The starting design is a 125-residue nanobody (VHH) with no reliably predicted position on its target, a bacterial DUF2283 domain-containing protein. All structures and binding effects described here are computed, and none is measured.

Target sequence: MKFHYYPETDSLYISLLDQPSVDSQEVADGIVLDFDAAGRLVGLDIDHASQTVDLSRLEASSLPIASLSLARDAAA

Starting nanobody: QVQLQESGGGLVQAGGSLRLSCTTSGFTSDIKIISWFRQAPGEEREFVGAINLRDGNTDYADSVKGRFTISRDNAKNTFYLQMNSLKTEDTAVYYCAALEILGQPPDRATRYGFWGQGTQVTVSS

Computed backbone of the complex, before any changes:
């Protein structure tokens, strides 16, 4: 599962499956769901994300993940 | 660092053919899709086609389907856009671009993090 924020458009993309999408549906203003050929949800696109999502904090409980990676500028 | 550079643009008569090249360097495993876009004066960038780097599958805009073909040469780190049966409405600056997230539809130009400088294609009647 991947999170990517696009500052230039204030968009948050959440990738759920590493599969190409073939169909997209806007389910609410500024919220688009992307589906693969099997009809599975592969990602979602949230517009105006800084106004509708708390981007300052990410909490996860009981996720059975093997690793977590945050891509950020460490003291470069 | 990721770099793309287009070449092969020029002037061609309608009905003619042209092959564009996109030379790439610095690609990481995070690069999932290479796409071609084009932009005519006063227009927004228009999706032309994409190639999935994992499986080689291609996708094309309806306006170019059957006329344009994307291919790759891994030995030369180069992607090609073969344009056949060219029309005056194909006149534009052509860009190649790289996308890092596979699930995103390839036609959303704002999601591409890496772009070439573009090459001009002019189709005369």
């Amino acid at each position: 599962m991947k999170f990517h924020y696009y500052p230039e458009t204030d968009s948050l993309y959440i990738s759920l499956l590493d599969q190409p999408s073939v169909d997209s549906q806007e389910v609410a203003d500024g919220i688009v769901l992307d589906f693969d050929a099997a009809g599975r949800l592969v990602g979602l696109d949230i517009d105006h994300a800084s106004q509708t999502v708390d981007l300052s904090r990410l909490e996860a409980s009981s996720l059975p993940i093997a690793s977590l990676s945050l891509a950020r500028d460490a003291a470069a | 660092q990721v770099q793309l550079q287009e070449s092969g643009g020029g002037l061609v008569q309608a009905g003619g053919s042209l092959r564009l090249s996109c030379t790439t360097s610095g690609f990481t495993s995070d690069i999932k899709i290479i796409s071609w876009f084009r932009q005519a004066p006063g227009e927004e960038r228009e999706f032309v086609g994409a190639i999935n780097l994992r499986d080689g599958n291609t996708d094309y805009a309806d306006s170019v389907k059957g006329r344009f073909t994307i291919s790759r040469d891994n030995a030369k780190n180069t992607f090609y856009l073969q344009m056949n049966s060219l029309k005056t409405e194909d006149t534009a600056v052509y860009y190649c671009a790289a996308l890092e997230i596979l699930g995103q539809p390839p036609d959303r130009a704002t999601r591409y993090g890496f772009w070439g400088q573009g090459t001009q294609v002019t189709v005369s009647s």

Residues are numbered sequentially along each chain, not by an antibody scheme. Each mutant is made from, and compared with, the best design so far, called the reference.

## Mutant 1: N52Y

N52 lies in the binder's CDR2, and without a dependable starting pose its contacts cannot be assigned. In the prediction, N52Y seems to help binding, and the mutant becomes the reference. Y52 rests against target P20. Aromatic rings pair well with the ring of proline, so tyrosine probably offers this target loop a surface that the small, polar asparagine cannot.

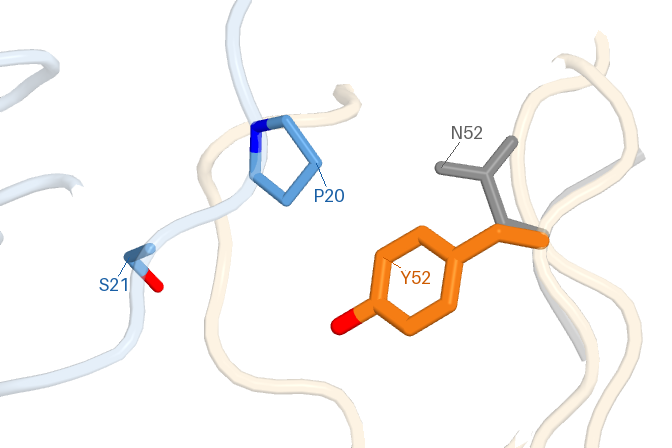
N52Y beside target P20 and S21, with the old side chain gray, the new one orange and target residues blue. Each close-up shows one of several predicted models, with close polar atoms joined by dashes; the text counts only contacts that most of the models share.

## Mutant 2: F114W

F114W enlarges an aromatic CDR3 residue that has no lasting contact with the target. Predicted binding is about as strong as in the reference, so F114 stays. W114 finds no steady partner either, which may be why the exchange matters little. A hydrogen bond appears between the binder's G103 backbone and target Y13, without evident benefit.

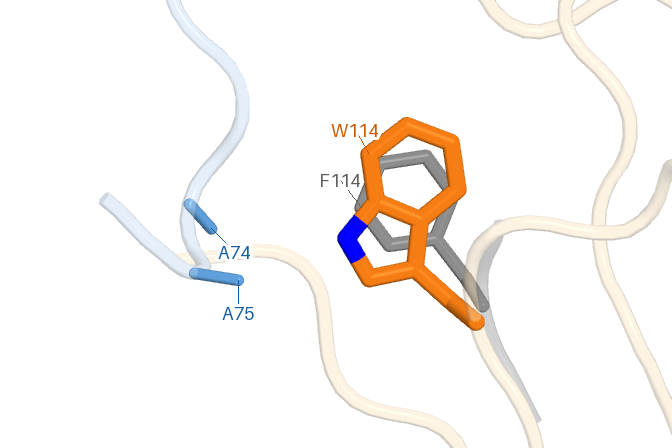
F114W, shown with target A74 and A75.

## Mutant 3: E100R

E100R reverses the charge of a CDR3 residue that only grazes target K2. The mutant is predicted to perform far worse than the reference and has no dependable pose. Repulsion between arginine and the target lysine is plausible, although so slight a contact hardly explains so large a loss.

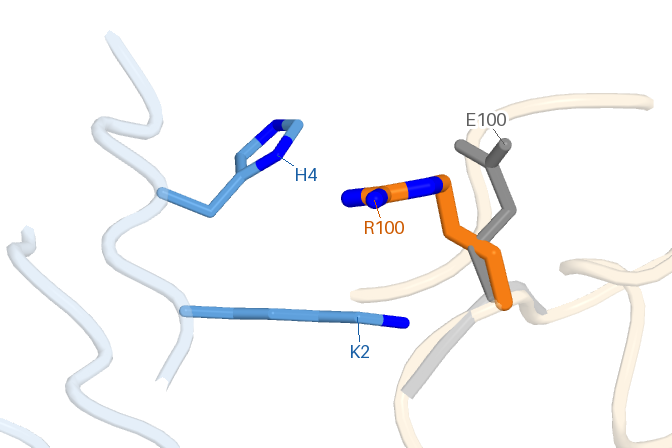
E100R laid onto the reference pose, with target K2 and H4.

## Mutant 4: G103S

G103S adds a small polar side chain in CDR3, where glycine hydrogen-bonds to target S21 through its backbone. The substitution appears to help modelled binding, and N52Y/G103S becomes the reference.

The S103 backbone bonds to both S21 and Y13 of the target, while its side chain hydrogen-bonds to target Y13 and S15 and lies against V42. Serine probably suits the site because it fills a small space and brings a hydroxyl to two hydroxyls on a target strand.

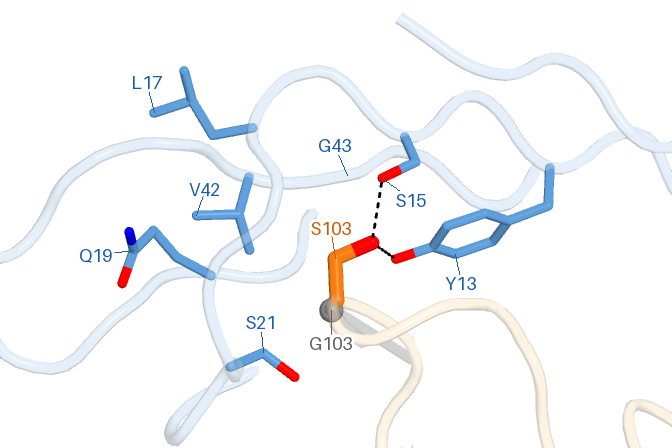
G103S among target Y13, S15, S21 and V42.

## Mutant 5: T110S

T110S removes a methyl group from a CDR3 residue that leans on T9, in a target helix. Computed binding is far weaker than in the reference, and the complex can no longer be placed with confidence. Since serine keeps the hydroxyl, the likely loss is the methyl's packing or the restraint that a branched side chain puts on the loop.

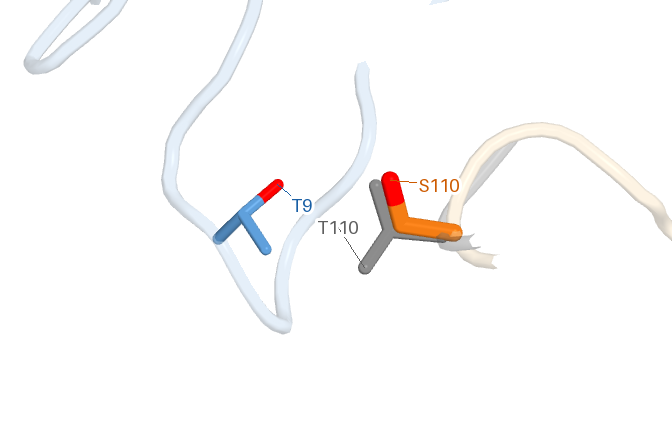
T110S laid onto the reference pose, beside target T9.

## Mutant 6: Q104D

Q104, in CDR3, hydrogen-bonds to target Y6 and lies against target Y13. The Q104D mutant is expected to perform far worse than the reference. No trustworthy pose emerges. Aspartate is shorter and lacks the amide's hydrogen-bond donor, so it may fail to engage both tyrosines, and its charge is costly to shield from water.

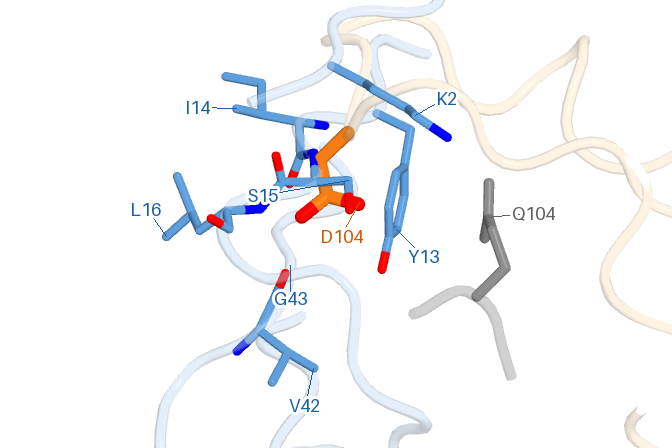
Q104D laid onto the reference pose, with target Y13, S15 and V42.

## Mutant 7: R111L

R111L puts a hydrophobic residue in place of a CDR3 arginine that rests on target Y6, hydrogen-bonds to target T9 and S11, and forms a salt bridge with target D45. By prediction, the change hurts binding badly.

L111 touches target Y6, Y13 and D45 and makes a backbone hydrogen bond to Y6, but the polar side-chain interactions are gone. Binder R54 also loses its hydrogen bond to the backbone of target D18. Leucine probably covers the D45 carboxylate without compensating its charge, a cost that extra packing does not repay.

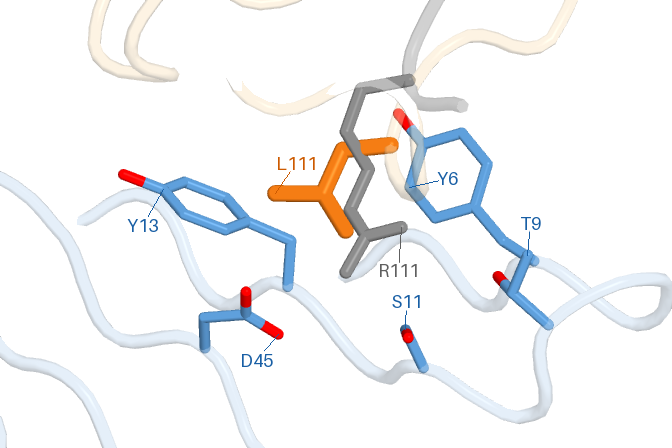
R111L with target Y6, T9, S11, Y13 and D45.

## Mutant 8: I101P

I101, in CDR3, sits against H4 and Y13 on the target's strands. With I101P, predicted binding is far weaker than in the reference, and the pose becomes uncertain. Proline has less reach toward the two rings, and it also removes a backbone NH and restricts the loop's shape. Any of these could contribute.

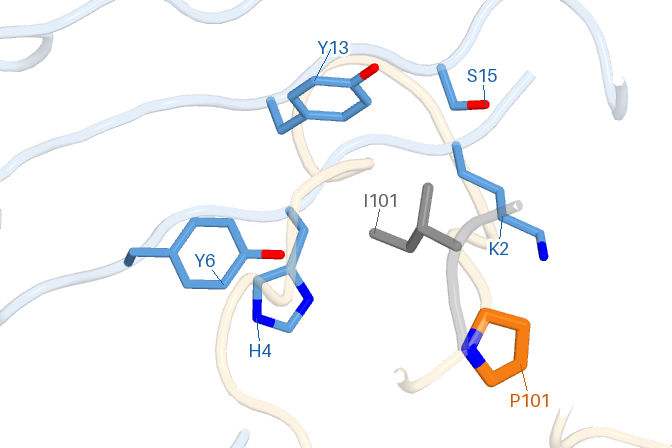
I101P laid onto the reference pose, near target H4, Y6 and Y13.

## Mutant 9: S103N

S103N enlarges the CDR3 serine that hydrogen-bonds to target Y13, S15 and S21 and touches V42. In the calculation, the mutant fares far worse than the reference, with no settled placement on the target. Asparagine can also form hydrogen bonds, so polarity alone seems insufficient. Its amide is probably too large or wrongly oriented for the site.

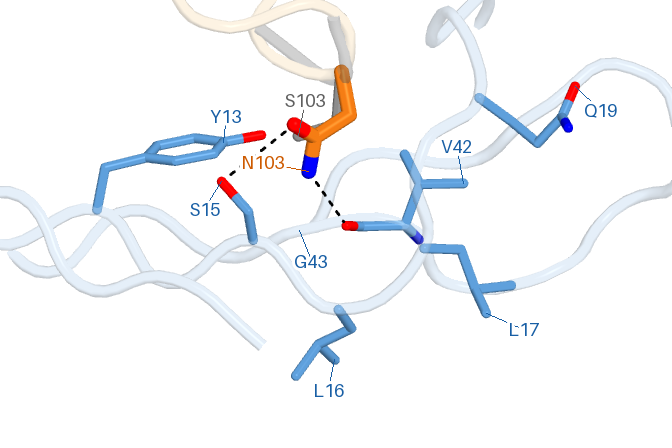
S103N among target Y13, S15, V42 and G43.

## Mutant 10: I101V

I101V trims one carbon from the CDR3 isoleucine that contacts target H4 and Y13. This conservative substitution seems to hurt predicted binding severely. V101 still meets Y13 but no longer reaches H4. Valine retains the branching and hydrophobicity of isoleucine, which suggests that the position needs enough length to span both target rings.

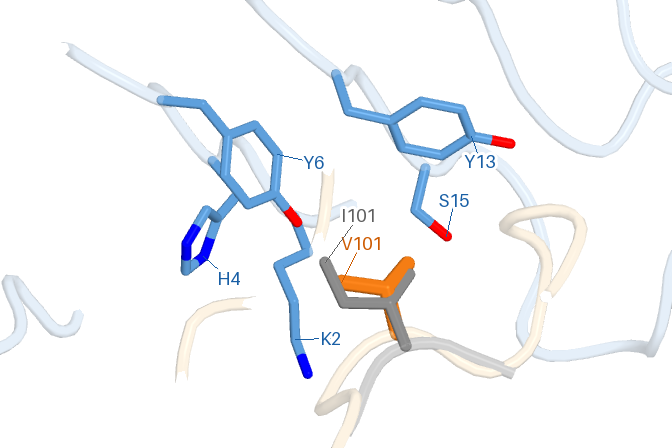
I101V near target H4, Y6 and Y13.

## Mutant 11: R111G

R111G removes the CDR3 side chain that engages target Y6, T9, S11 and D45. Modelled binding is weaker than in the reference. Only a backbone hydrogen bond to target Y6 is found at G111. The penalty is smaller than with leucine, perhaps because glycine leaves room for water to reach target D45.

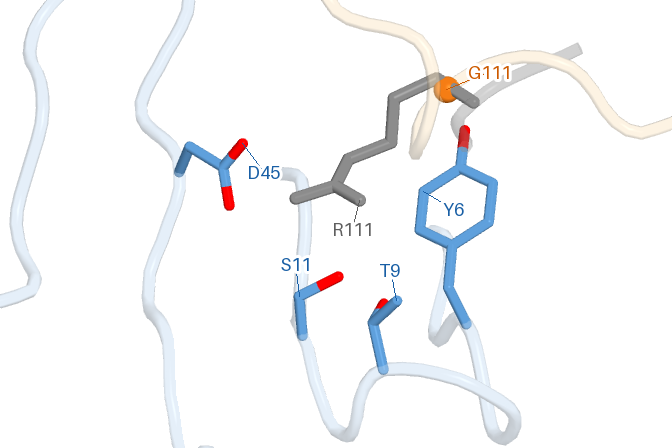
R111G with target Y6, T9, S11 and D45.

## Mutant 12: L102V

L102, in CDR3, nestles against the target loop formed by D18, Q19 and P20. The L102V mutant is predicted to do far worse than the reference, and its position on the target is unresolved. Valine is shorter and branches closer to the backbone, so it probably cannot reproduce leucine's fit along this loop.

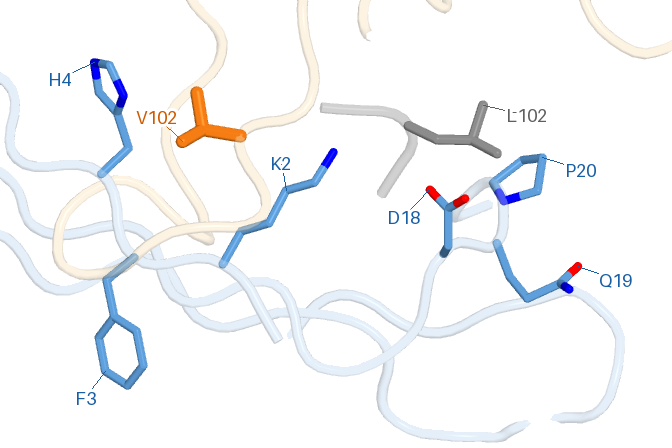
L102V laid onto the reference pose, with target D18, Q19 and P20.

## Mutant 13: R111K

R111K puts an amine in place of the guanidinium group on the CDR3 residue contacting target Y6, T9, S11 and D45. The substitution appears to help computed binding, and N52Y/G103S/R111K becomes the reference.

K111 keeps the packing against target Y6, the hydrogen bond to S11 and the salt bridge with D45. The bond to target T9 is lost and seems dispensable. The contacts do not explain the gain, though the slimmer lysine may fit more easily.

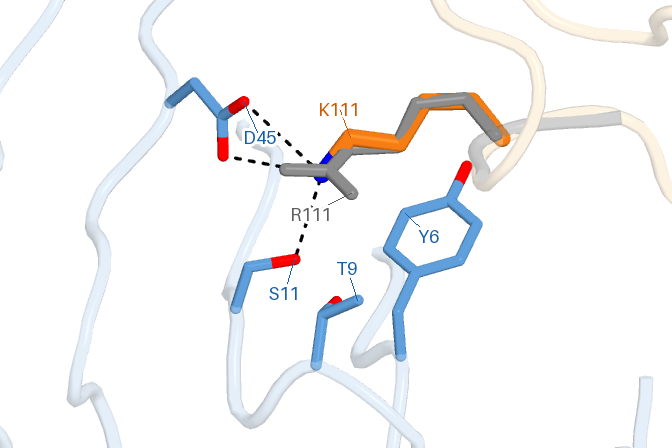
R111K with target Y6, T9, S11 and D45.

## Mutant 14: K111M

K111M puts an uncharged chain of similar shape in place of the CDR3 lysine that meets target Y6, S11 and D45. Binding is predicted to be far weaker than in the reference. M111 still lies against Y6 and bonds to it through the backbone, but the links to S11 and D45 disappear. A new hydrogen bond from binder R108 to target S24 does not make up the loss. As with leucine and glycine, the missing positive group is the likely cause.

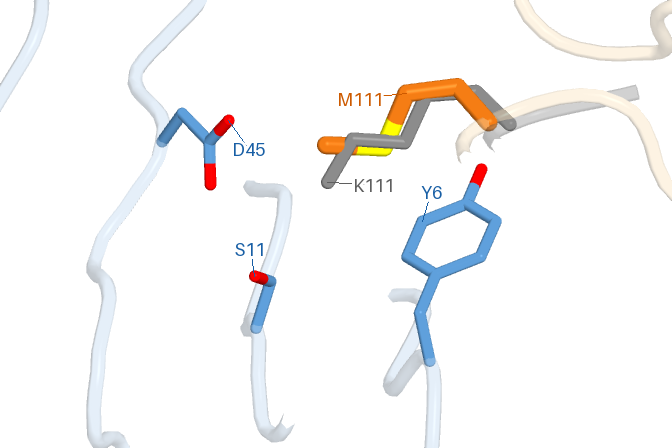
K111M with target Y6, S11 and D45.

## Mutant 15: R108K

R108, in CDR3, forms salt bridges with both D34 and D45 of the target. In the model, the R108K mutant performs worse than the reference. K108 holds no persistent target contact, and binder Q104 loses its hydrogen bond to target Y6. Arginine's longer reach and broad guanidinium group probably let it join two carboxylates where lysine cannot. The same exchange thus has opposite predicted effects at binder positions 108 and 111.

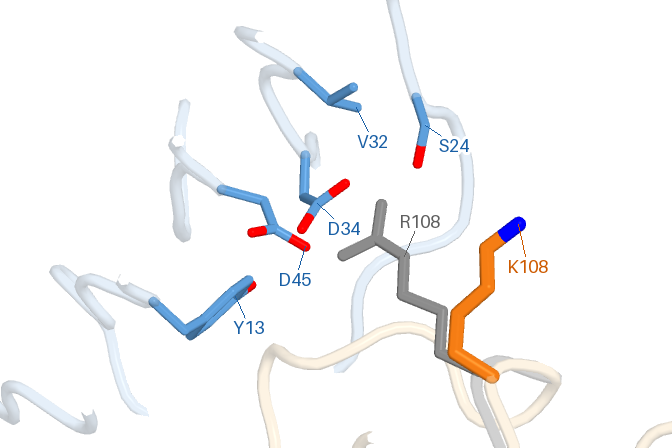
R108K with target S24, V32, D34 and D45.

## Mutant 16: L102W

L102W places a large aromatic ring where the CDR3 leucine meets target D18, Q19 and P20. The change seems very damaging to predicted binding, and no reliable pose remains. The indole may be too bulky to settle against the loop. Taken with valine, it suggests that shape matters here more than hydrophobicity alone.

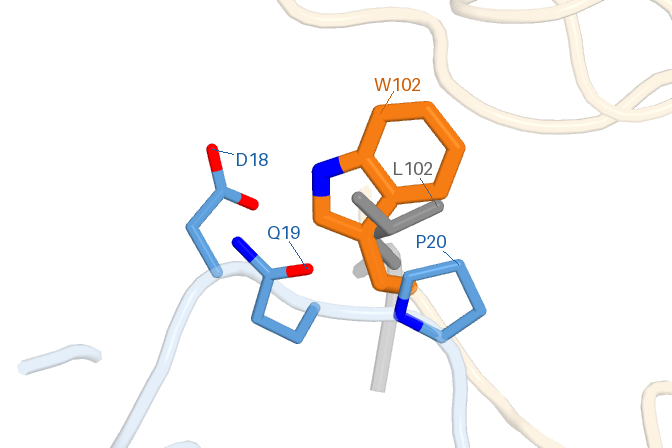
L102W laid onto the reference pose, beside target D18, Q19 and P20.

## Mutant 17: S103M

S103M puts a long, nonpolar side chain in place of the CDR3 serine that contacts target Y13, S15, S21 and V42. Computed binding is far weaker than in the reference, and the binder's placement is in doubt. Methionine lacks the hydroxyl and, like asparagine, probably overfills the space.

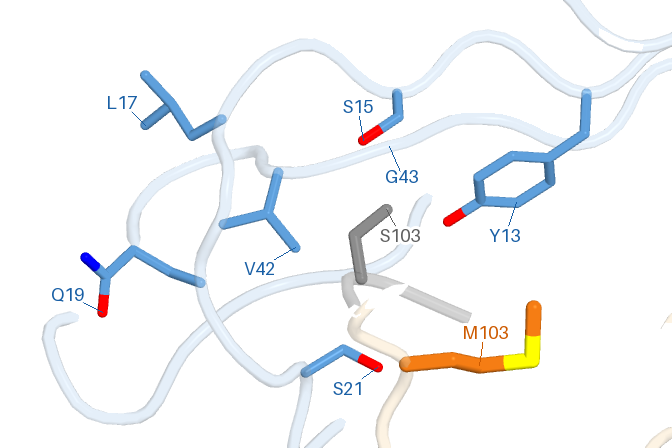
S103M laid onto the reference pose, among target Y13, S15, S21 and V42.

## What the target wants from a binder

The best design of the series is N52Y/G103S/R111K. It is predicted to bind far better than the starting design, and its interface is modelled with confidence.

Final nanobody: QVQLQESGGGLVQAGGSLRLSCTTSGFTSDIKIISWFRQAPGEEREFVGAIYLRDGNTDYADSVKGRFTISRDNAKNTFYLQMNSLKTEDTAVYYCAALEILSQPPDRATKYGFWGQGTQVTVSS

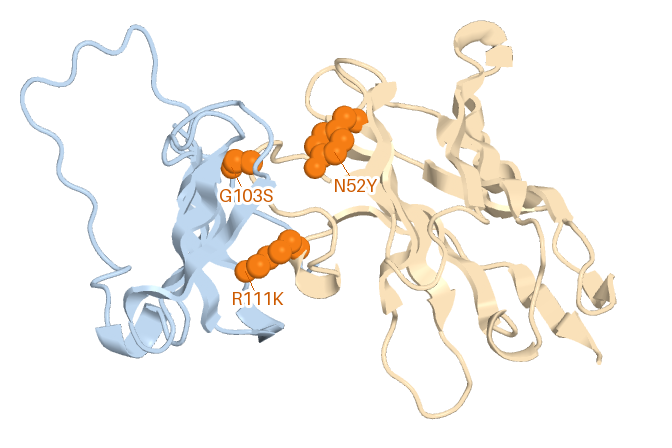
The final complex, with the target pale blue, the binder pale orange and the side chains of N52Y, G103S and R111K as orange spheres.

The predictions favor an interface carried mainly by CDR3, with closely sized side chains at binder positions 101 to 104. Isoleucine at 101 spans target H4 and Y13, and leucine at 102 follows the target loop from D18 to P20. Serine at 103 supplies a small hydroxyl for target Y13 and S15, and glutamine at 104 engages target Y6 and Y13.

The target's acidic pair calls for positive charge, preferably arginine at binder position 108 to bridge D34 and D45, and lysine at 111 to meet D45 and S11. Binder T110 against target T9 and binder Y52 against target P20 are favored for packing. In the final model, binder P105 also touches target D34, binder R54 bonds to the backbone of target D18, and K32 in CDR1 sits near the like charge of target K2. No mutant tests these three binder positions, so their importance is unknown.

The predictions argue against uncharged residues at binder position 111, especially hydrophobic ones, and against arginine at 100, aspartate at 104 and side chains larger than serine at 103. They also disfavor proline at 101 and tryptophan at 102. Even conservative trimming at 101, 102 or 110 carries a large predicted cost, so these positions are best kept as isoleucine, leucine and threonine.